# Side-chain changes in a minibinder for an Arenibacter heavy-metal-associated domain-containing protein

The target is a heavy-metal-associated domain-containing protein from Arenibacter.

Target sequence: MWAVAKIQHLKTDADRLKIIRNLNRILDIRVVDVDVLEGKLFFRYKNSFAFEQAKRELYRIGYPMITYTRSGEPNESTDQSYWT

Starting binder sequence: HHRRLSAAELREALREFIRRFRELAERVRGMSPRTRMAYFLFFIFMFAFDFLRRNGFSEEEAEDILDRMEEDIVRGVRRYLRLIREAEERRRQ

Co-folded model of the target and the binder:
């Protein structure tokens, strides 16, 4: 399963590296990309338990999820303008 | 069991995929190749998951299918990004 999340306080490459190091320690999490310019984290997770572990870990290290979208969650519009 | 798709239904799904993929490609133009790849992969997996769910696959079945297809999908997006990068470089000359 795939997720994209808006991350609070994600502004520098140091923030990016800290997020990558801490999330890759979680067994069922794989970081795909960290977009510092947009403050977005792209990652894979195996199940809902792993997703909640990633959310808690991000909060613990000072980079909480503000919003997120997961694969398989419908949005309110079929035109999917939520990318903008 | 799952409903069998007709050729016409598959063509319509592919038409919708191409339309939305082109819109995404335009919105992410100018982003780094790594960031564009992340957006493209997320869109492809989201579209494919939604398509499978609408066609009678359970959440677990759809996830299993996409897990098995992941390497091929990643390879395809990587190849696509190489091709458009090469085309962009030719236009700058």
């Amino acid at each position: 399963m795939w997720a994209v999340a808006k991350i609070q306080h994600l502004k520098t490459d140091a923030d990016r590296l800290k997020i990558i190091r801490n999330l890759n320690r979680i067994l069922d999490i794989r970081v795909v990309d960290v977009d510092v310019l947009e403050g977005k984290l792209f990652f894979r997770y195996k199940n809902s338990f792993a997703f909640e572990q990633a959310k808690r870990e991000l909060y613990r290290i000072g980079y909480p999820m503000i919003t997120y979208t997961r694969s398989g969650e419908p949005n309110e519009s079929t035109d999917q303008s939520y990318w903008t | 069991h799952h409903r069998r798709l007709s050729a016409a239904e598959l063509r319509e799904a592919l038409r919708e995929f191409i339309r939305r993929f082109r819109e995404l490609a335009e919105r992410v133009r100018g982003m780094s190749p790594r960031t564009r790849m992340a957006y493209f992969l997320f869109f492809i997996f989201m579209f494919a998951f939604d398509f499978l769910r609408r066609n009678g696959f359970s959440e677990e079945e759809a996830e299993d299918i996409l897990d098995r297809m992941e390497e091929d999908i990643v390879r395809g997006v990587r190849r696509y990004l190489r091709l458009i990068r090469e085309a962009e470089e030719r236009r700058r000359q």

All structures and outcomes described here are computed predictions that have not been checked by experiment.

## 1. R34N

Binder Arg34, in helix 2, forms a salt bridge with target Asp33, although it also lies near the like charge of target Arg16. Once R34N is introduced, the design is predicted to bind more weakly. The variant cannot be placed reliably on the target, so its contacts are unknown. Asparagine may be a poorer partner for the aspartate. The starting sequence remains the working design.

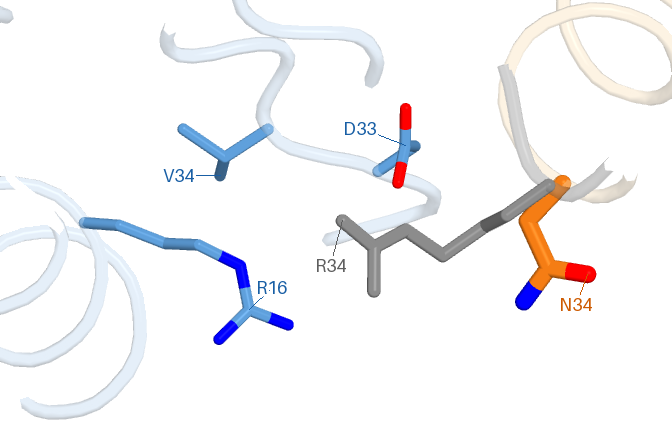
R34N overlaid on the earlier design's pose near target Arg16, Asp33 and Val34, with the old side chain gray, the new one orange and target residues blue. These views use one predicted model apiece and draw its polar contacts as dashes; the text goes by what most predictions agree on, which may be fewer bonds.

## 2. A38K

Binder Ala38, a turn further along helix 2, rests against target Phe42. The A38K change seems to hurt predicted binding and is discarded. No dependable bound arrangement emerges, but a long, charged side chain plausibly fits badly where a methyl group meets an aromatic ring.

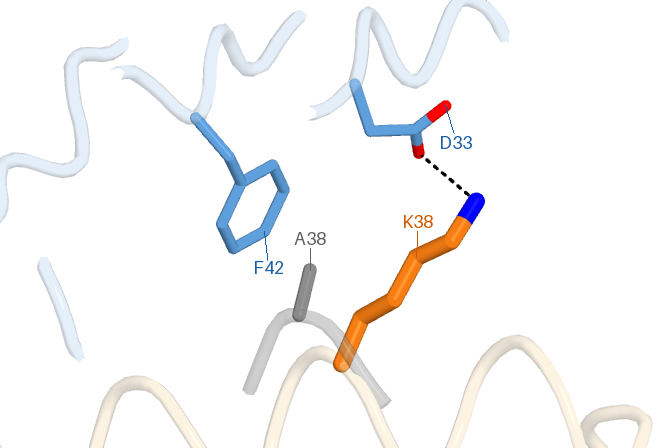
A38K with target Asp33 and Phe42.

## 3. D67L

Binder Asp67, in helix 3, pairs with target Arg44 through a salt bridge. For variant D67L, the prediction is essentially no change in affinity. Leucine cannot form that bridge, which suggests it is dispensable, though the variant's uncertain placement makes this tentative. The working design keeps Asp67.

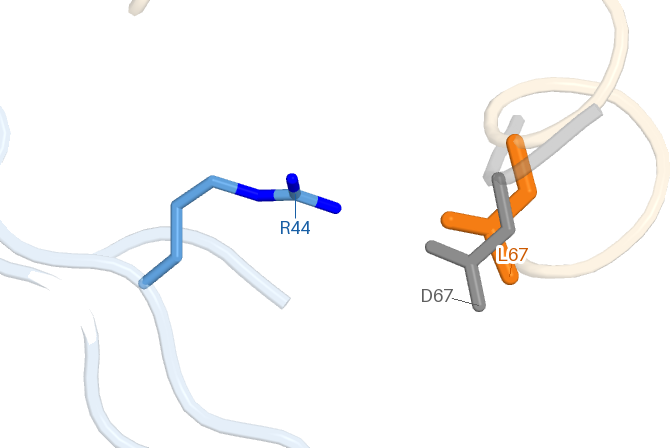
D67L with target Arg44.

## 4. M46I

Binder Met46, in helix 2, lies against target Tyr82 and Trp83. The computed result for M46I is much tighter binding, and this variant becomes the working design.

The binder settles into a different position, with Ile46 against target Trp2, Thr69, Arg70 and Pro74. Binder Phe42 trades target Thr69 and Trp83 for Val32 and Phe43, binder Asp50 reaches target Pro74, and binder Leu41 leaves target Trp2. The compact, branched isoleucine probably suits this patch better than flexible methionine, although the benefit may come from the rearrangement as a whole.

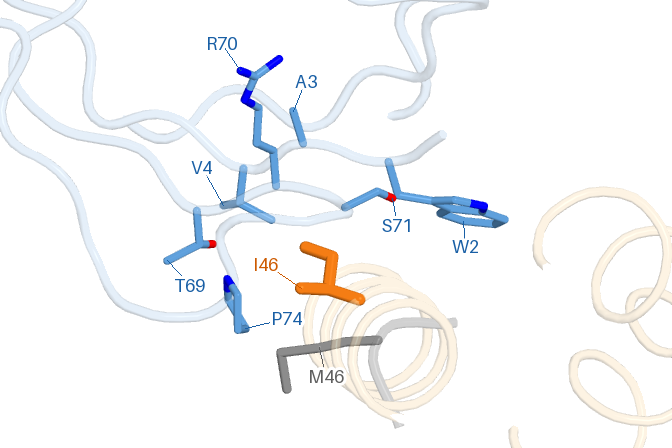
M46I with target Trp2, Thr69, Arg70 and Pro74 among the surrounding residues.

## 5. I46K

I46K puts a charged side chain where binder Ile46 meets target Trp2, Thr69, Arg70 and Pro74. Compared with the working design, it is predicted to reduce affinity sharply, so Ile46 stays.

The binder moves again. Lys46 touches target Thr69 and Ser71 and hydrogen-bonds to the backbone of Glu73, while the contacts that binder Phe42 and Asp50 gained with M46I disappear. The new hydrogen bond apparently cannot replace a nonpolar fit against the target's tryptophan and proline.

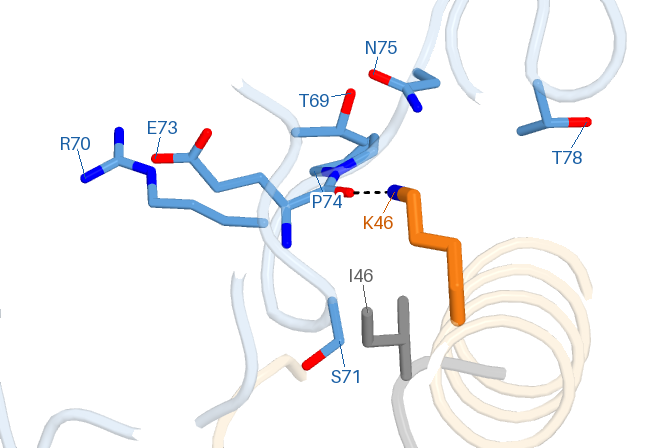
I46K with target Thr69, Ser71, Glu73 and Pro74 among the surrounding residues.

## 6. A38N

In the working design, binder Ala38 touches target Asp33 as well as Phe42. With A38N in place, the design is expected to be a far weaker binder, and the change is dropped.

Asn38 hydrogen-bonds to target Asp33 and still meets the ring. However, binder Tyr39 loses its hydrogen bond to target Asp35, and binder Phe42 loses target Val32 and Phe43. Together with the lysine result, this suggests that a larger, polar residue here disturbs the fit of its neighbours.

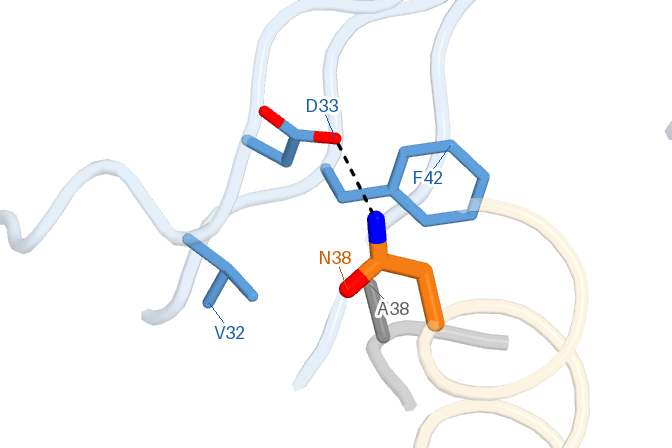
A38N with target Val32, Asp33 and Phe42.

## 7. R34H

Binder Arg34 still bridges to target Asp33 and sits near target Arg16. The R34H change seems to do little to predicted binding, and arginine is retained.

His34 hydrogen-bonds to target Asp33 and no longer has the like-charge encounter, so the lost attraction and lost repulsion may roughly cancel. A full positive charge appears unnecessary. Not every polar residue serves, though, since asparagine fared worse in the starting design.

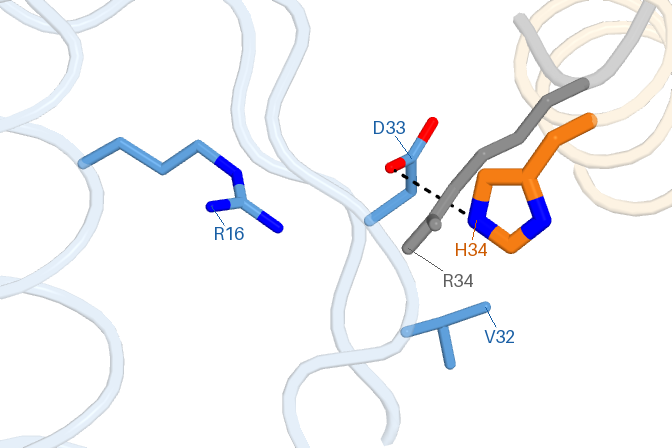
R34H with target Arg16, Val32 and Asp33.

## 8. M31Q

Binder Met31, in the loop before helix 2, leans on target Glu38. Variant M31Q shows a predicted loss in affinity and is not kept. Gln31 hydrogen-bonds to target Asp35 instead. An exposed hydrogen bond competes with water, so it may be worth less than the methionine contact it replaces.

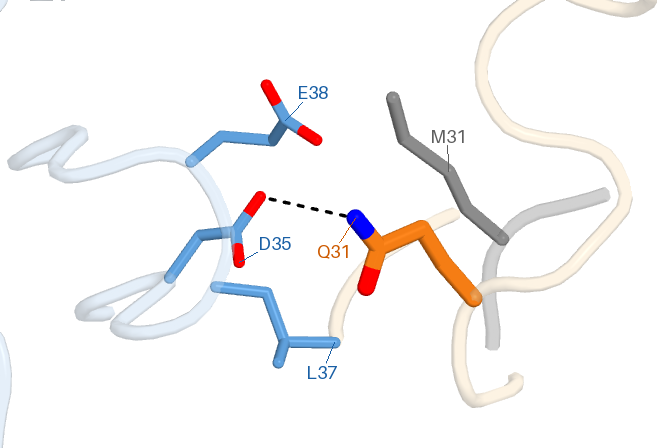
M31Q with target Asp35, Leu37 and Glu38.

## 9. D50P

Binder Asp50, in helix 2, sits against target Pro74. For D50P, the calculation gives much weaker binding, and the working design stands.

Pro50 makes no lasting contact with the target. Binder Glu59 and Glu63 also lose interactions with target Met1, although binder Arg27 engages target Thr84. Proline lacks the backbone hydrogen that a helix relies on, so distortion of helix 2 could add to the cost of leaving target Pro74.

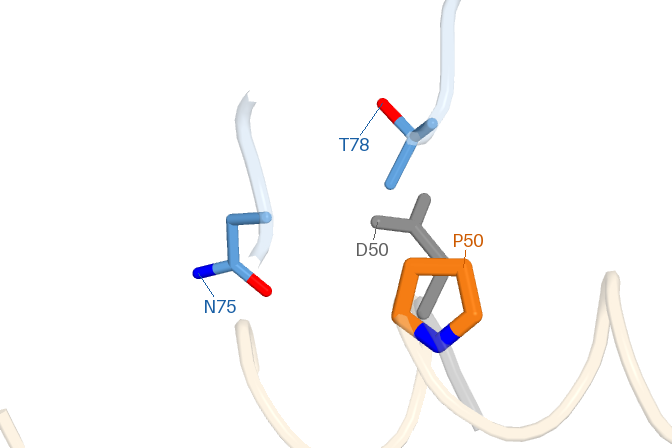
D50P with target Asn75 and Thr78, the earlier binder being overlaid on the new pose.

## 10. E59D

Binder Glu59, in helix 3, touches target Met1, and E59D shortens it by one methylene group while keeping its charge. Relative to the working design, this is predicted to reduce affinity greatly, so Glu59 stays.

The variant has no trustworthy placement, and contacts therefore cannot explain the size of the effect. Shorter reach and aspartate's lower helix propensity are both possible causes.

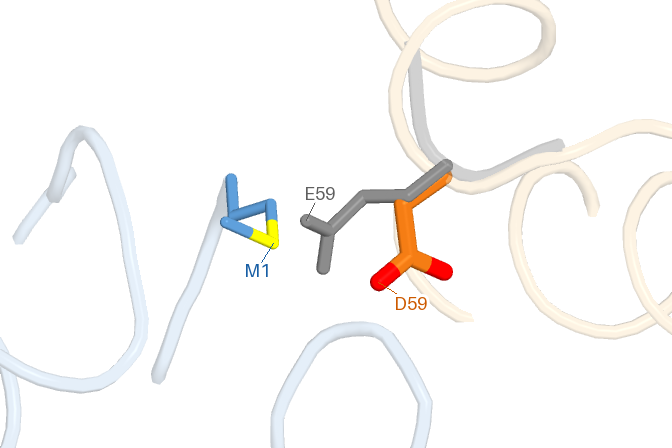
E59D overlaid on the earlier design's pose beside target Met1.

## 11. F42L

Binder Phe42, in helix 2, lies across target Trp2, Ala3, Val4, Val32, Phe42 and Phe43, all strand residues. Once F42L is made, the modelled binder becomes far weaker, and the change is rejected.

Leu42 keeps target Trp2 and Val4 but otherwise turns to Thr69, Arg70 and Ser71. The binder shifts, and its Tyr39 loses both target Asp35 and target Phe42. The loss may owe more to this repositioning than to the smaller side chain itself.

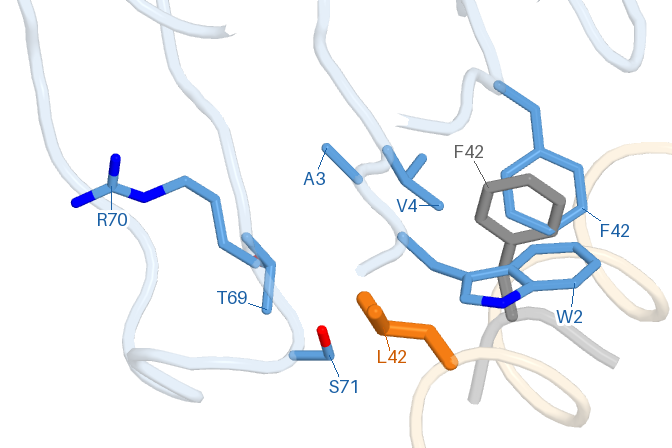
F42L with target Trp2, Ala3, Val4, Phe42, Thr69, Arg70 and Ser71.

## 12. I46V

I46V removes one carbon from binder Ile46, which touches target Trp2, Thr69, Arg70 and Pro74. The change appears to hurt predicted binding severely and is not adopted.

Val46 reaches only target Pro74, and binder Phe42 again loses target Val32 and Phe43. Valine is branched and nonpolar but seems too short to span the patch. Since the longer methionine also fared much worse, the requirement is probably a particular shape.

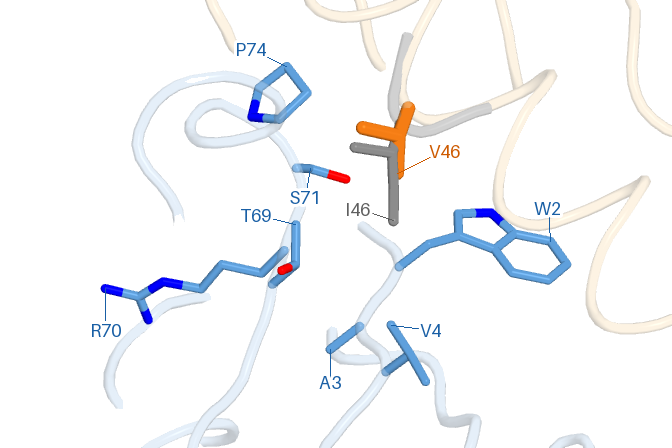
I46V with target Trp2, Thr69, Arg70 and Pro74 among the surrounding residues.

## 13. Y39H

Binder Tyr39, in helix 2, hydrogen-bonds to target Asp35 and lies against target Phe42. Variant Y39H gives a large predicted loss in affinity, so tyrosine remains.

His39 preserves both interactions, and its own contacts do not explain the result. Further away, binder Ile46 loses target Trp2, binder Asp50 loses target Pro74, and binder Glu59 loses target Met1. The larger tyrosine ring may help hold the binder at an angle that allows these contacts.

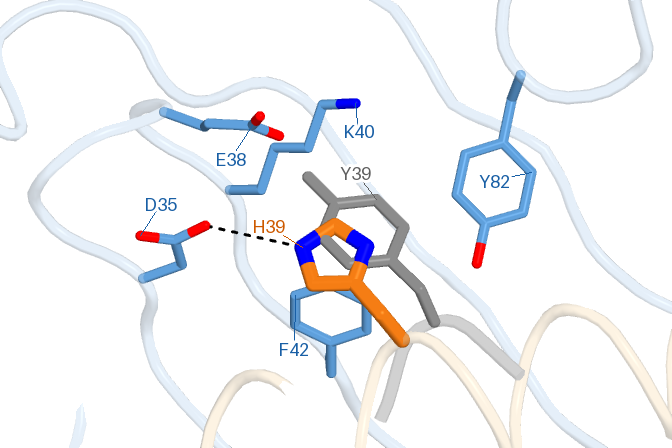
Y39H with target Asp35, Glu38, Lys40, Phe42 and Tyr82.

## 14. D50F

D50F places an aromatic ring where binder Asp50 meets target Pro74. The computed outcome is weaker binding, though less markedly so than with proline, and Asp50 is kept.

Phe50 only grazes target Arg70, Glu73 and Thr78. Binder Glu59 moves from target Met1 to Gly72, and the salt bridge between binder Asp67 and target Arg44 is lost. The ring seems to find no pocket to compensate for giving up target Pro74.

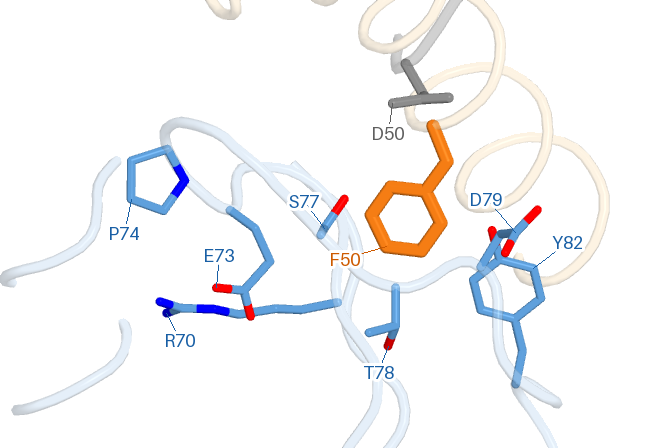
D50F with target Arg70, Glu73, Pro74 and Thr78 among the surrounding residues.

## 15. T35L

Binder Thr35, early in helix 2, rests against target Asp35. Against the working design, T35L is predicted to enhance affinity, and it is carried forward alongside M46I.

Leu35 touches the same aspartate. Binder Arg34 is no longer close to target Arg16, while binder Ala38 leaves target Asp33 and binder Asp67 loses its bridge to target Arg44. These differences do not clearly explain the gain. Reduced charge repulsion may contribute, as may leucine's stronger preference for a helix.

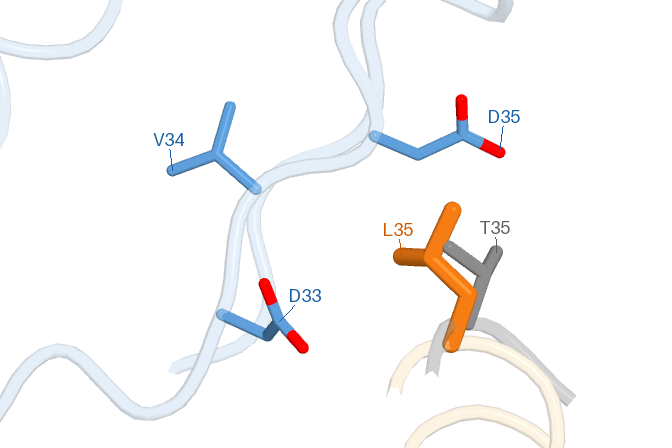
T35L with target Asp33, Val34 and Asp35.

## 16. F42A

F42A removes the ring with which binder Phe42 covers target Trp2, Ala3, Val4, Val32, Phe42 and Phe43. Once it is introduced, the design is predicted to bind about as tightly as before, and the working design keeps phenylalanine.

Ala42 touches target Trp2, Phe42 and Trp83. Binder Tyr39 adds target Lys40 and Trp83, and binder Leu41 regains target Trp2, so neighbours may compensate for the missing ring. Leucine's poor result therefore cannot be put down to size alone, although it was tested before T35L was present.

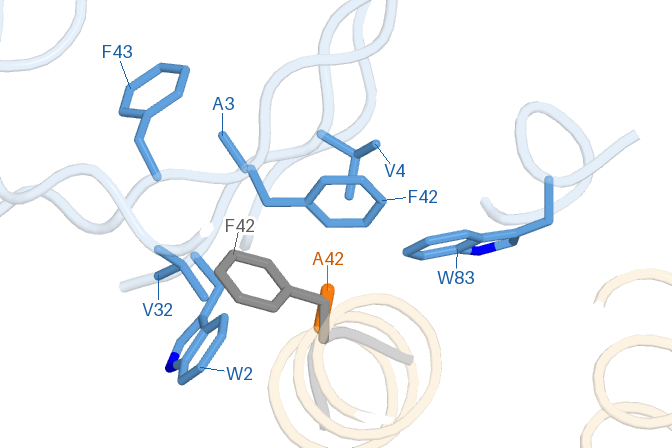
F42A with target Trp2, Val4, Val32, Phe42 and Trp83 among the surrounding residues.

## 17. F45L

Binder Phe45, in helix 2, lies against target Trp2. The F45L change seems to weaken predicted binding greatly and is set aside.

Leu45 still touches the tryptophan, as binder Glu63 and Leu66 now do, and Glu63 gains a salt bridge to target Arg44. These additions do not rescue the variant, which suggests that ring-to-ring contact with target Trp2 is hard to replace.

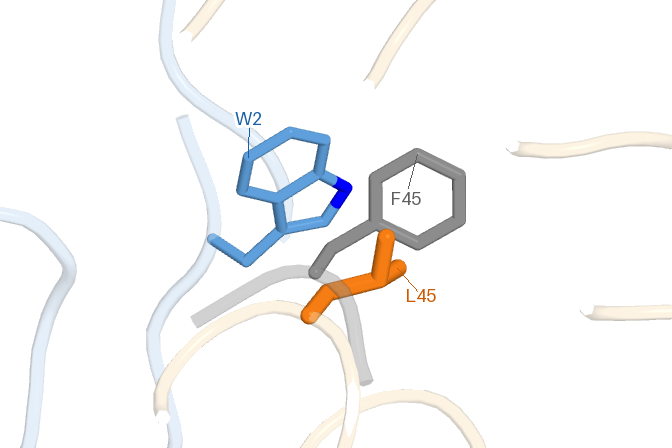
F45L with target Trp2.

## 18. I46E

Binder Ile46 now touches target Trp2, Arg70 and Pro74. Variant I46E shows a large drop in predicted affinity and is not retained.

No reliable complex is obtained. Although target Arg70 might seem to invite an acidic partner, the poor results with both glutamate and lysine suggest that this site favors a nonpolar side chain.

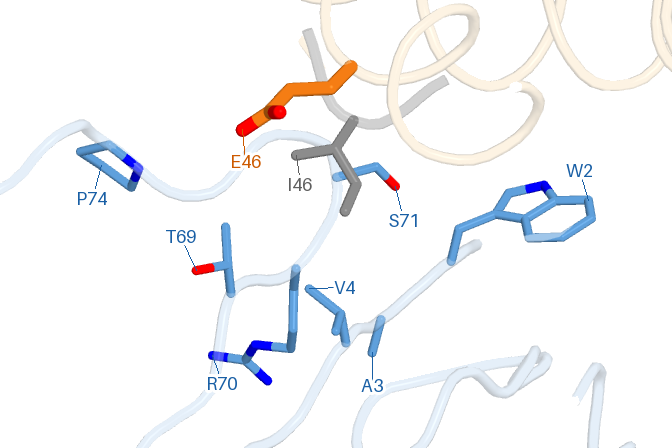
I46E with target Trp2, Thr69, Arg70 and Pro74 among the surrounding residues.

## The resulting design

The best design overall carries M46I+T35L. It is predicted to bind far more tightly than the starting sequence, and its interface is modelled with confidence.

Final binder sequence: HHRRLSAAELREALREFIRRFRELAERVRGMSPRLRMAYFLFFIFIFAFDFLRRNGFSEEEAEDILDRMEEDIVRGVRRYLRLIREAEERRRQ

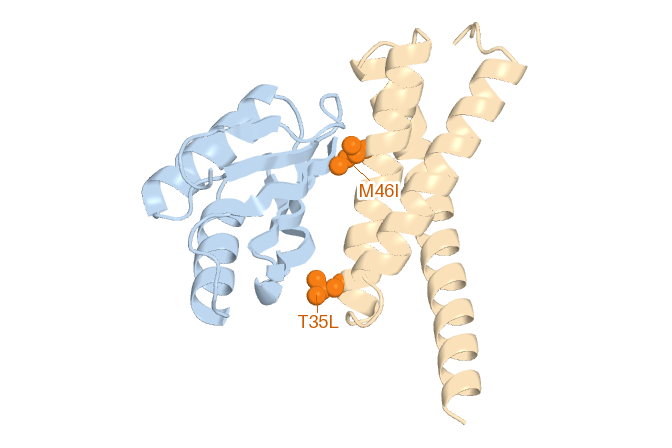
The whole final complex, with the target pale blue, the binder pale orange and the side chains that differ from the start shown as orange spheres.

## What the target wants from a binder

The predictions favor a helix that presents closely fitting nonpolar side chains to the target's strands and adjoining loop. Binder position 46 prefers isoleucine, spanning target Trp2, Arg70 and Pro74, and position 45 prefers an aromatic ring against target Trp2. Position 42 does well with phenylalanine and tolerates alanine, but leucine fared badly. Around target Asp35 and Phe42, the favored binder residues are Leu35, a small Ala38 and Tyr39.

At the edges, the predictions favor arginine or histidine at binder position 34 facing target Asp33, Met31 in the preceding loop, Asp50 against target Pro74, and Glu59 beside target Met1. The salt bridge from binder Asp67 appears optional.

They disfavor charge or a poorly matched shape at binder position 46, larger polar residues at 38, and proline or phenylalanine at 50. Seemingly conservative trims such as I46V, F45L, Y39H and E59D all carry large predicted costs, and a new hydrogen bond is no assurance of a gain when it displaces nonpolar contacts.